Editing a minibinder against a RelE/ParE family toxin

The target is a type II toxin-antitoxin system RelE/ParE family toxin from Flavobacteriales.

Target sequence: MVERLEIAYSRKFVHSLDSQLNILFREGILNRIDRAEEMVGEVYEFIENNLDKAVDTPEKVHVAEKKYLRYMVNDKITWFFFFKQEVGKVIMNHVLNNQSPDFSEL

Starting minibinder: EEFTWEEFKKRDKEKIRKLIERYKSGEIDYYEFYREFERIDFDLGPGSIYLLLRKIGYKMESGGPEYEEEAKELVEELVEELEEFLSQ

Predicted complex (target, then binder):
């Protein structure tokens, strides 16, 4: 059973998600706007239903957020959703991918 | 000087409430509503609102009569979601 927490999304999260979607368009992984819209809905649904699978951000990873969720886009691309947790609330703040050397072992 | 979550939401709620009143009165149309809401730069909101904003943005950028009608419907949904947000 997954309990819903109040989840807020920062402008940085929304912007970084848009940047990640643009990468998928440039690489030919996305080629239709309606598929991009579906994917965004899937991302929000995943976050809301999988917060219990979040793990602590390792100290060696230089991001401010203490927790993240791992989301596999395909067999080569993984997104990381970094967030802060406050009492009864979660603030989703950043989307990064596994193509950075800092995140290859996440 | 950091605003608390509740204080930040209160400030944006007042701006949003006024904007909805102007839209419902016919003072501004769906396009003007979307553009002015975008200028509010709504932060720390729920995913459903940001998903609607993204969908509206895509329709506005695509152009054409079919996309215009879809954008109008999406703005009506956005107003409904915002009214629910304001009630919290």
């Amino acid at each position: 059973m997954v309990e819903r927490l109040e989840i807020a999304y920062s402008r940085k999260f929304v912007h970084s998600l848009d940047s990640q979607l643009n990468i998928l368009f440039r690489e030919g992984i996305l080629n239709r706007i309606d598929r991009a819209e579906e994917m965004v809905g899937e991302v929000y649904e995943f976050i809301e239903n999988n917060l219990d699978k979040a793990v602590d951000t390792p100290e060696k990873v230089h991001v401010a957020e203490k927790k993240y969720l791992r989301y596999m886009v395909n067999d080569k691309i993984t997104w990381f959703f970094f967030f802060k947790q406050e009492v009864g609330k979660v603030i989703m703040n950043h989307v990064l991918n596994n193509q950075s050397p800092d995140f290859s072992e996440l | 000087e950091e605003f608390t979550w509740e204080e930040f939401k209160k400030r944006d709620k007042e701006k949003i409430r006024k904007l909805i009143e102007r839209y419902k009165s016919g003072e501004i149309d769906y396009y003007e509503f979307y553009r002015e809401f975008e200028r509010i730069d709504f932060d720390l909101g729920p995913g459903s609102i940001y998903l609607l904003l993204r969908k509206i943005g895509y329709k506005m950028e695509s152009g054409g009569p079919e996309y215009e009608e879809e954008a109008k419907e999406l703005v009506e949904e956005l107003v409904e979601e915002l009214e629910e947000f304001l009630s919290q």

Every structure and outcome here is a computer prediction, not a laboratory measurement.

Variant 1. With L51Y and S62R, the design is expected to be a much weaker binder than the start, which remains the working design. Binder Leu51, in helix 3, sits against target Val40 and Tyr44, while binder Ser62 has no regular partner on the toxin. The model cannot place the variant reliably. Tyrosine may be too bulky for the leucine's spot, though the added arginine could also matter.

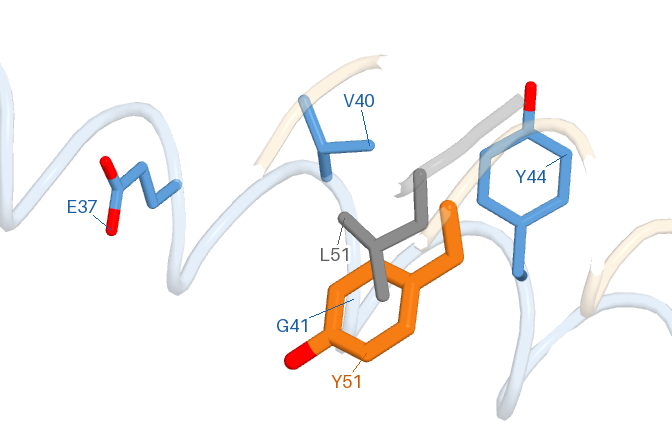
L51Y is shown with the old side chain in gray, the new one in orange, and target Glu37, Val40, Gly41 and Tyr44 in blue. In every panel, a dashed line is a polar contact in that particular model; the description keeps to bonds found in a majority of the models.

Variant 2. D41K and L44F make binding far less likely, by the model. In the binder loop before helix 3, Asp41 forms a salt bridge with target Arg11, and Leu44 pairs its backbone with target Tyr9 while touching target Ser10. No dependable complex emerges after the edits. A lysine facing an arginine suggests charge repulsion, but its effect cannot be separated from the phenylalanine's.

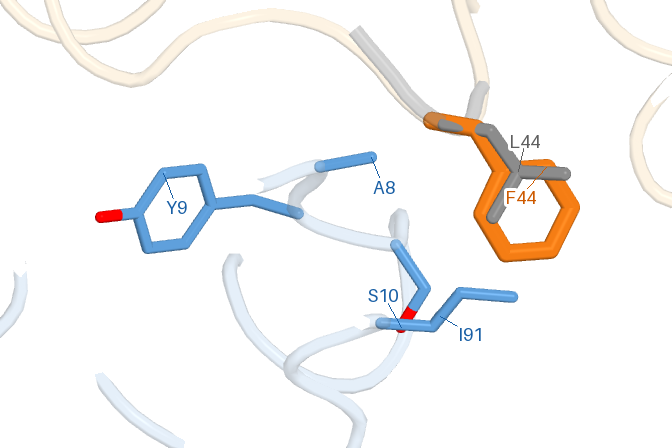
L44F is shown beside target Ala8, Tyr9, Ser10 and Ile91.

Variant 3. Pairing G45K with Y58Q gives what is expected to be a much weaker binder. Binder Gly45 makes a backbone hydrogen bond to target Tyr9, and binder Tyr58 rests on target Ile33 and Glu37. Where their replacements sit is uncertain. Glycine permits backbone shapes that other residues disfavor, so loop strain is one possible cause.

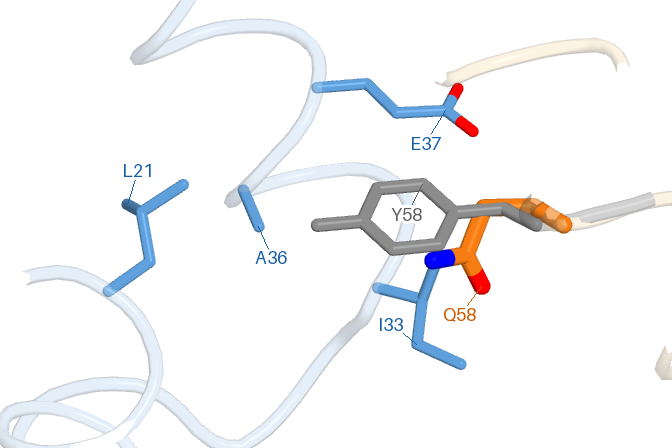
Y58Q appears with target Leu21, Ile33, Ala36 and Glu37.

Variant 4. F42W, Y50F, L51S and K59Y leave the design far less likely to bind, by the model, with no clear docking position. Beforehand, binder Phe42 only grazes target Arg11, and binder Lys59 makes no lasting contact. The other two edits look more suspect: Y50F deletes the hydroxyl that bonds to the backbone of target Tyr9, and L51S removes most of the nonpolar side chain covering target Val40 and Tyr44.

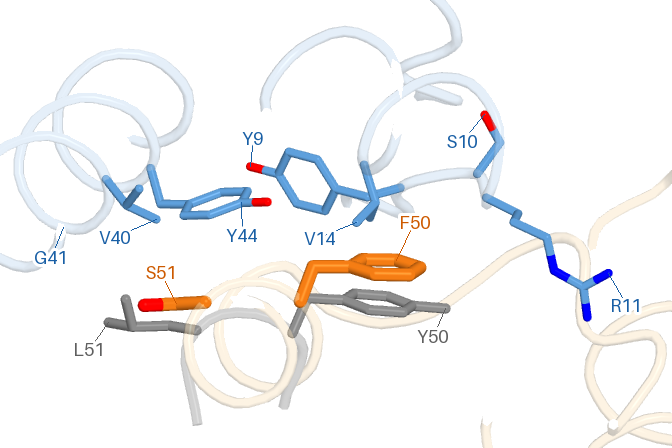
Y50F and L51S are drawn among target Tyr9, Val14, Val40 and Tyr44.

Variant 5. The design carrying E36K and A71I is expected to be a much weaker binder. Neither binder Glu36 in helix 2 nor Ala71 in helix 4 steadily touches the target, yet the variant has no trustworthy placement. The contacts do not explain this, although a charge reversal or a bulkier side chain could disturb the binder's own fold.

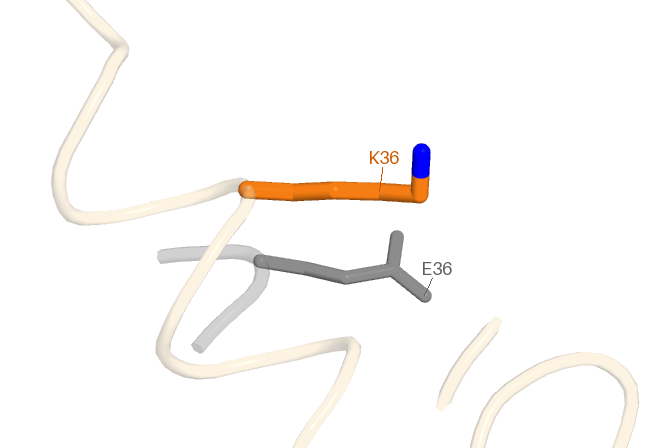
E36K is shown with no target residue near enough to draw.

Variant 6. F85Y alone yields what is expected to be a stronger binder, and it becomes the working design. Binder position 85, in helix 4, makes no consistent target contact with or without the added hydroxyl. Elsewhere, binder Asp43 loses its salt bridge to target Arg11. Nothing in these contacts accounts for the gain.

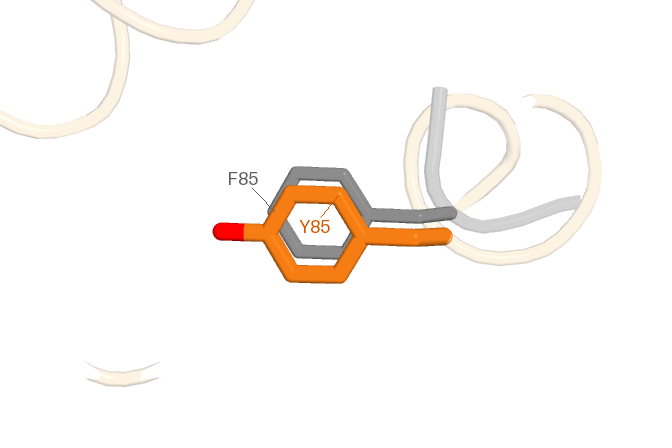
F85Y is shown without target residues, as none lies close by.

Variant 7. After L44Q, G47L, L51V and K55M, the model finds binding far less likely. In the working design, binder Leu44 lies against target Ser10. Along binder helix 3, Gly47 skims target Tyr9 and Tyr44, Leu51 meets target Val40, and Lys55 leans on target Glu37. The new contacts cannot be read reliably. Crowding at binder position 47 and a shorter reach at 51 are plausible, but neither is tested alone.

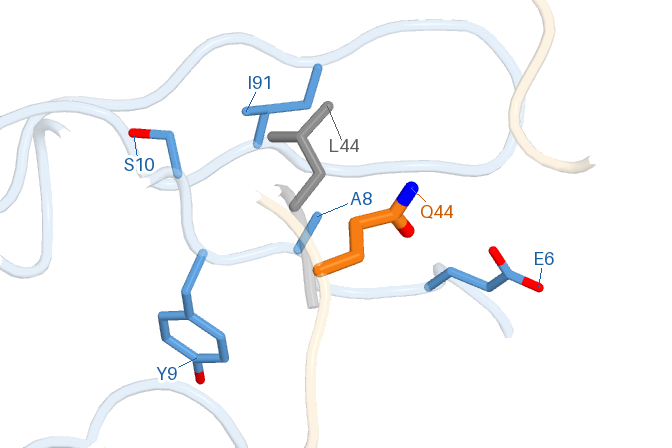
L44Q is pictured with target Glu6, Ala8, Tyr9, Ser10 and Ile91.

Variant 8. G45F plus Y50F is expected to make a much weaker binder. Binder Gly45 and Tyr50 both hydrogen bond to the backbone of target Tyr9, one through its main chain and the other through its hydroxyl. The variant settles into no convincing arrangement, perhaps because it adds bulk and removes a hydrogen bond at the same small patch.

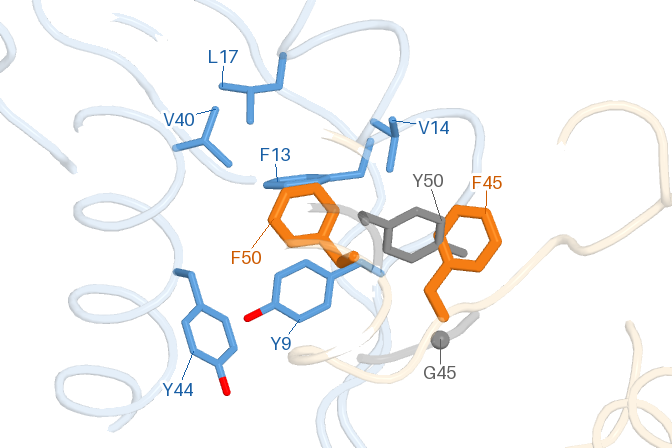
Y50F and G45F appear near target Tyr9, Phe13, Val14, Leu17, Val40 and Tyr44.

Variant 9. Combining K9L, P46V, Y50F and Y58W makes the design far less likely to bind, by the model. Binder Lys9, in helix 1, forms a salt bridge with target Glu6 while sitting near the like-charged target Lys89, and leucine would remove both attraction and repulsion. The binder also gives up a loop proline and the Tyr50 hydroxyl, and enlarges the ring that faced target Ile33 and Glu37. With the complex poorly defined, no single edit can be blamed.

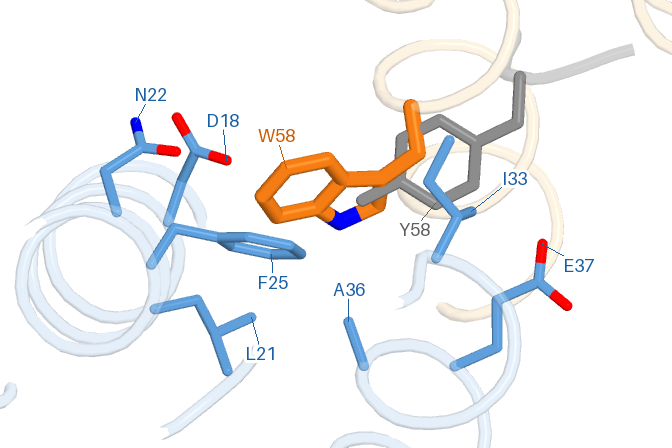
Y58W is shown with nearby target residues, including Leu21, Phe25, Ile33 and Glu37.

Variant 10. K9R, D41E, G47S and K55R together are expected to give a stronger binder, and all four join F85Y in the working design. Where binder Gly47 only brushed target Tyr9 and Tyr44, Ser47 nestles against both and hydrogen bonds to target Glu48. Binder Glu41 keeps the contact with target Arg11, binder Arg9 lacks the bridge to target Glu6 and stays near target Lys89, and binder Arg55 hardly reaches target Glu37. The small, polar serine is the likeliest source of the gain, though no variant isolates it.

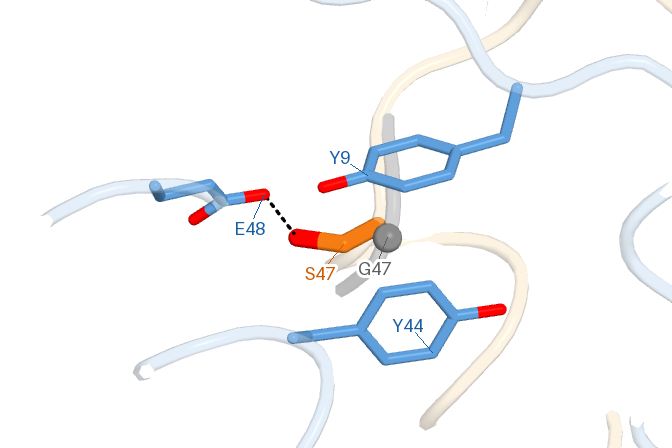
G47S is drawn with target Tyr9, Tyr44 and Glu48.

Variant 11. By the model, D43V alone makes binding far less likely. Binder Asp43 lies against target Arg11 and hydrogen bonds to its backbone, whereas the valine variant cannot be docked with any certainty. Valine's branched, nonpolar side chain cannot accept that bond, which suggests that the aspartate anchors the loop.

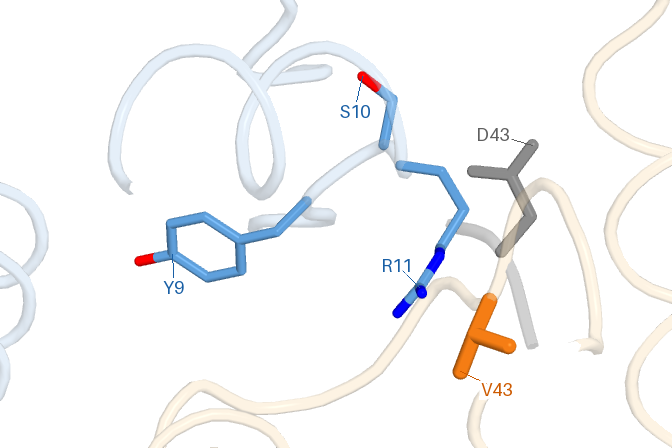
D43V is shown next to target Tyr9, Ser10 and Arg11.

Variant 12. With G45F and R54Y, a much weaker binder is expected. Binder Phe45 keeps the backbone bond to target Tyr9, so that bond does not strictly require glycine. Binder Arg54, in helix 3, had touched target Val40 and formed a salt bridge with target Asp18. Tyr54 instead lies against target Ala36, Glu37 and Val40, and binder Leu51 loses contact with target Tyr44. The missing charge pair is a plausible cause, though the bulkier loop may contribute.

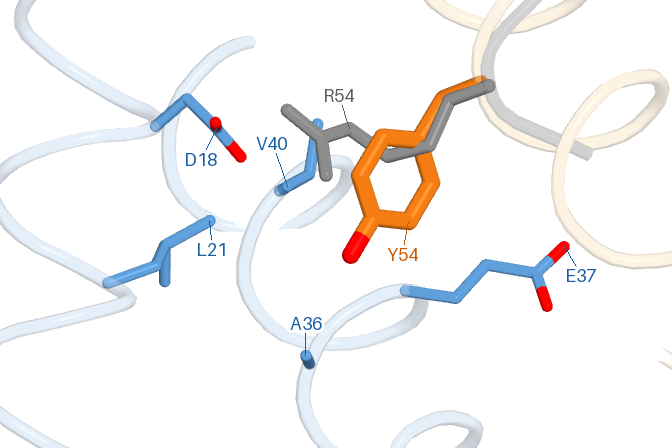
R54Y appears among target Asp18, Leu21, Ala36, Glu37 and Val40.

Variant 13. P46V and R55M leave the design far less likely to bind, by the model, and its position on the toxin unresolved. Both original contacts are light: binder Pro46 with target Ile7 and Tyr9, and binder Arg55 with target Glu37. They hardly explain so large a drop. The proline may hold the loop in shape, or a positive charge may help near the glutamate.

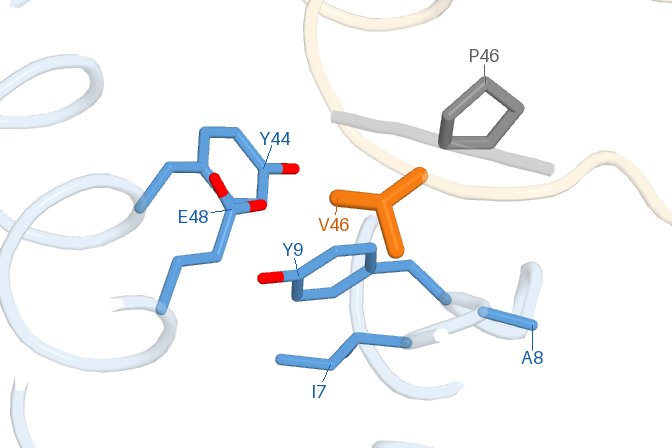
P46V is laid onto the earlier design's pose, beside target Ile7, Ala8, Tyr9, Tyr44 and Glu48.

Variant 14. Y50F on its own is expected to give a weaker binder. Binder Phe50 still sits against target Tyr9 and Val14, but the hydrogen bond to the Tyr9 backbone is gone. The loop adjusts too: binder Leu44 loses its backbone bond to target Tyr9 and meets target Ala8, while binder Asp43 trades its packing and side-chain hydrogen bond with target Arg11 for a main-chain bond and a salt bridge. The hydroxyl thus seems to help align this region. The drop is smaller than in the earlier combinations containing Y50F, hinting that their other edits also cost something.

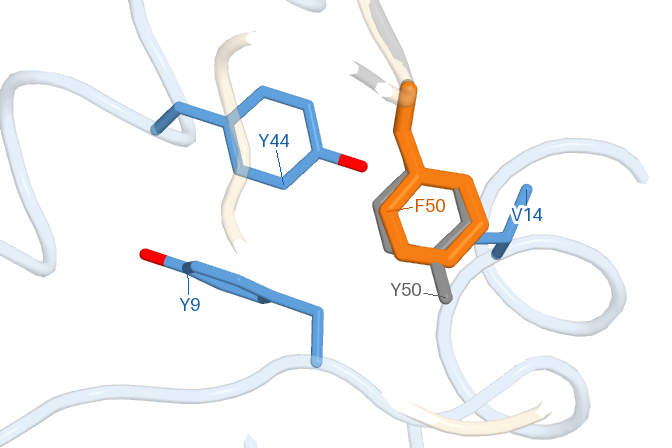
Y50F is pictured with target Tyr9, Val14 and Tyr44.

Variant 15. The model considers a design with R9M, D43N, Y50H and L51F far less likely to bind and gives it no firm placement. Any relief from removing the binder's charge near target Lys89 is apparently outweighed. Asparagine removes the negative charge beside target Arg11, histidine may not reach the target Tyr9 backbone, and phenylalanine may crowd target Val40 and Tyr44. Their separate effects are unknown.

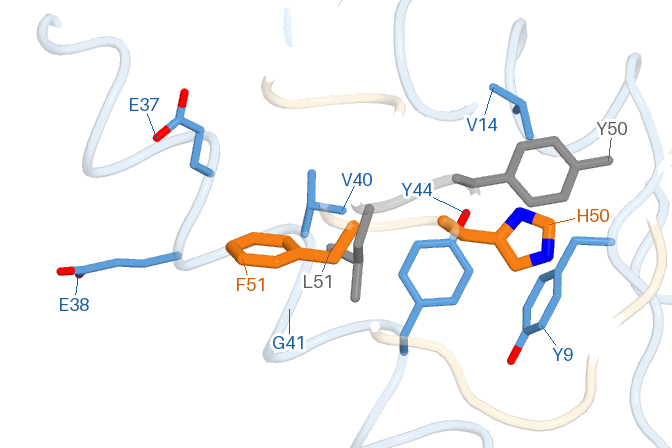
Y50H and L51F are shown with target residues including Tyr9, Val14, Val40 and Tyr44.

Variant 16. G45M, P46I, Y50V and Y58M are expected to produce a much weaker binder. They replace the binder's glycine-proline pair beside target Tyr9, remove the ring and hydroxyl that engage target Tyr9 and Val14, and swap the side chain resting on target Ile33. No reliable new contacts emerge. Disruption around target Tyr9 is a reasonable guess at the cause.

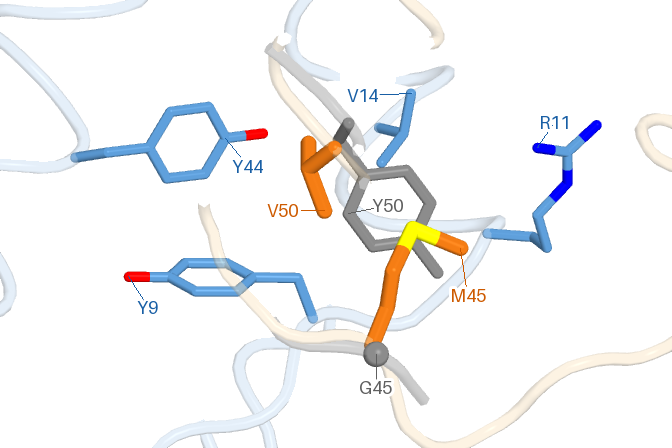
Y50V and G45M are drawn near target Tyr9, Arg11, Val14 and Tyr44.

Variant 17. The single edit R54L makes binding far less likely, by the model. Binder Arg54 pairs its charge with target Asp18 and lies against target Val40, and with leucine there the complex becomes uncertain. Leucine offers nonpolar surface but no salt bridge. Together with the tyrosine in variant 12, this suggests that packing cannot stand in for the charge pair.

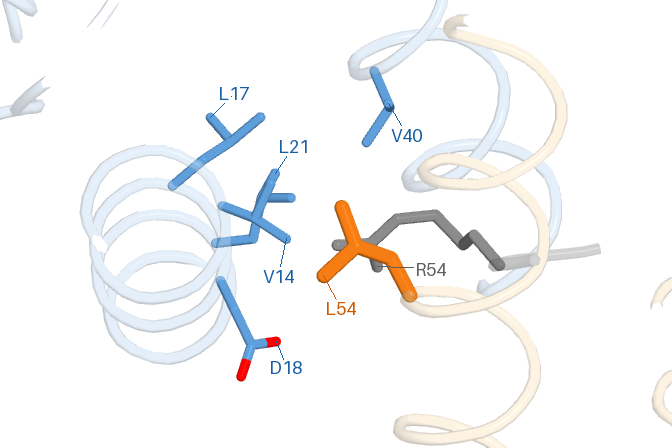
R54L appears with target Val14, Leu17, Asp18, Leu21 and Val40.

Variant 18. F3L with Y58N is expected to make a stronger binder, and both edits enter the working design. Binder Tyr58 was by now touching only target Ile33, whereas Asn58 touches target Ile33 and Glu37 and hydrogen bonds to the glutamate. Binder position 3 has no steady contact before or after. Elsewhere, binder Glu6 gains a salt bridge to target Lys89, binder Leu51 reaches target Gly41, and binder Arg54 meets target Glu37. The short amide may let helix 3 seat more closely, but F3L could share the credit.

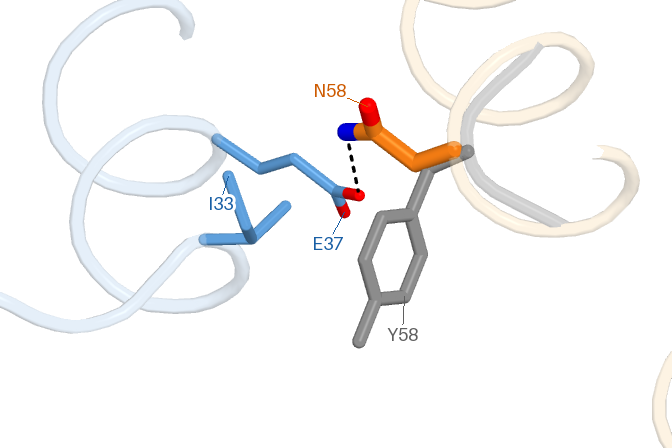
Y58N is shown beside target Ile33 and Glu37.

Variant 19. D43V, applied to the updated working design, leaves it far less likely to bind, by the model. Binder Asp43 here touches target Ser10 and Arg11 and bonds to the Arg11 backbone. As in variant 11, valine leaves no credible bound arrangement, so the contacts gained since then apparently cannot make up for the aspartate.

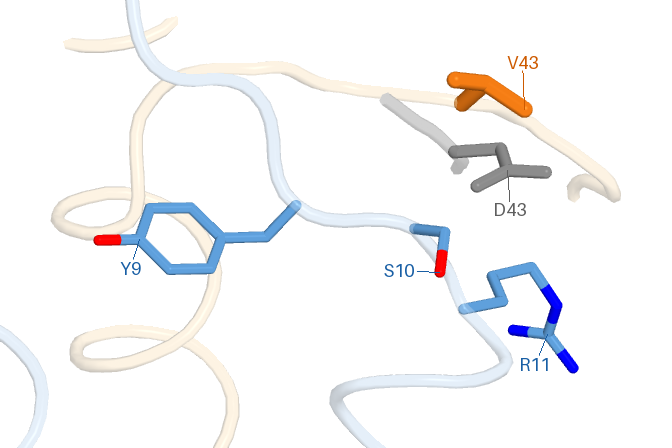
D43V is overlaid on the earlier design's pose, with target Tyr9, Ser10 and Arg11.

The best design overall is variant 18, which carries F3L, K9R, D41E, G47S, K55R, Y58N and F85Y and is expected to be a much stronger binder than the start.

Final sequence: EELTWEEFRKRDKEKIRKLIERYKSGEIDYYEFYREFERIEFDLGPSSIYLLLRRIGNKMESGGPEYEEEAKELVEELVEELEEYLSQ

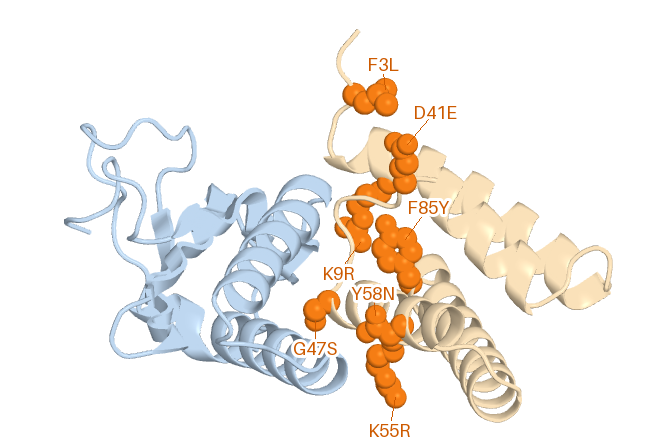
The whole final complex is shown with the target in pale blue, the binder in pale orange, and side chains that differ from the start as orange spheres.

The predictions favor a binder loop that follows the target from Tyr9 to Arg11 and satisfies its backbone. Binder Leu44 and Gly45 supply main-chain hydrogen bonds to target Tyr9, an aspartate at binder position 43 bonds to the backbone of target Arg11, and an acidic residue at 41 rests against that arginine. Keeping the binder's Leu44, Gly45 and Pro46 looks prudent, though each is only changed alongside other edits.

On binder helix 3, they favor tyrosine at 50, with its ring on target Tyr9 and Val14 and its hydroxyl bonded to the backbone, and arginine at 54 opposite target Asp18. Single edits support both choices. With less direct evidence, they favor a small hydroxyl side chain at 47 for target Glu48, leucine at 51 over target Val40 and Gly41, and a short amide at 58 for target Glu37. Helix 1 completes the final interface: binder Trp5, never edited, covers target Glu6, Ala8, Lys89 and Ile91, binder Glu6 pairs with target Lys89, and binder Arg9 now pairs with target Glu6.

The predictions argue most clearly against valine at binder position 43, losing the hydroxyl at 50, and trading the charge at 54 for nonpolar bulk. Large side chains at 45 and replacements for Leu51 also look risky, since every combination containing one is expected to bind much more weakly.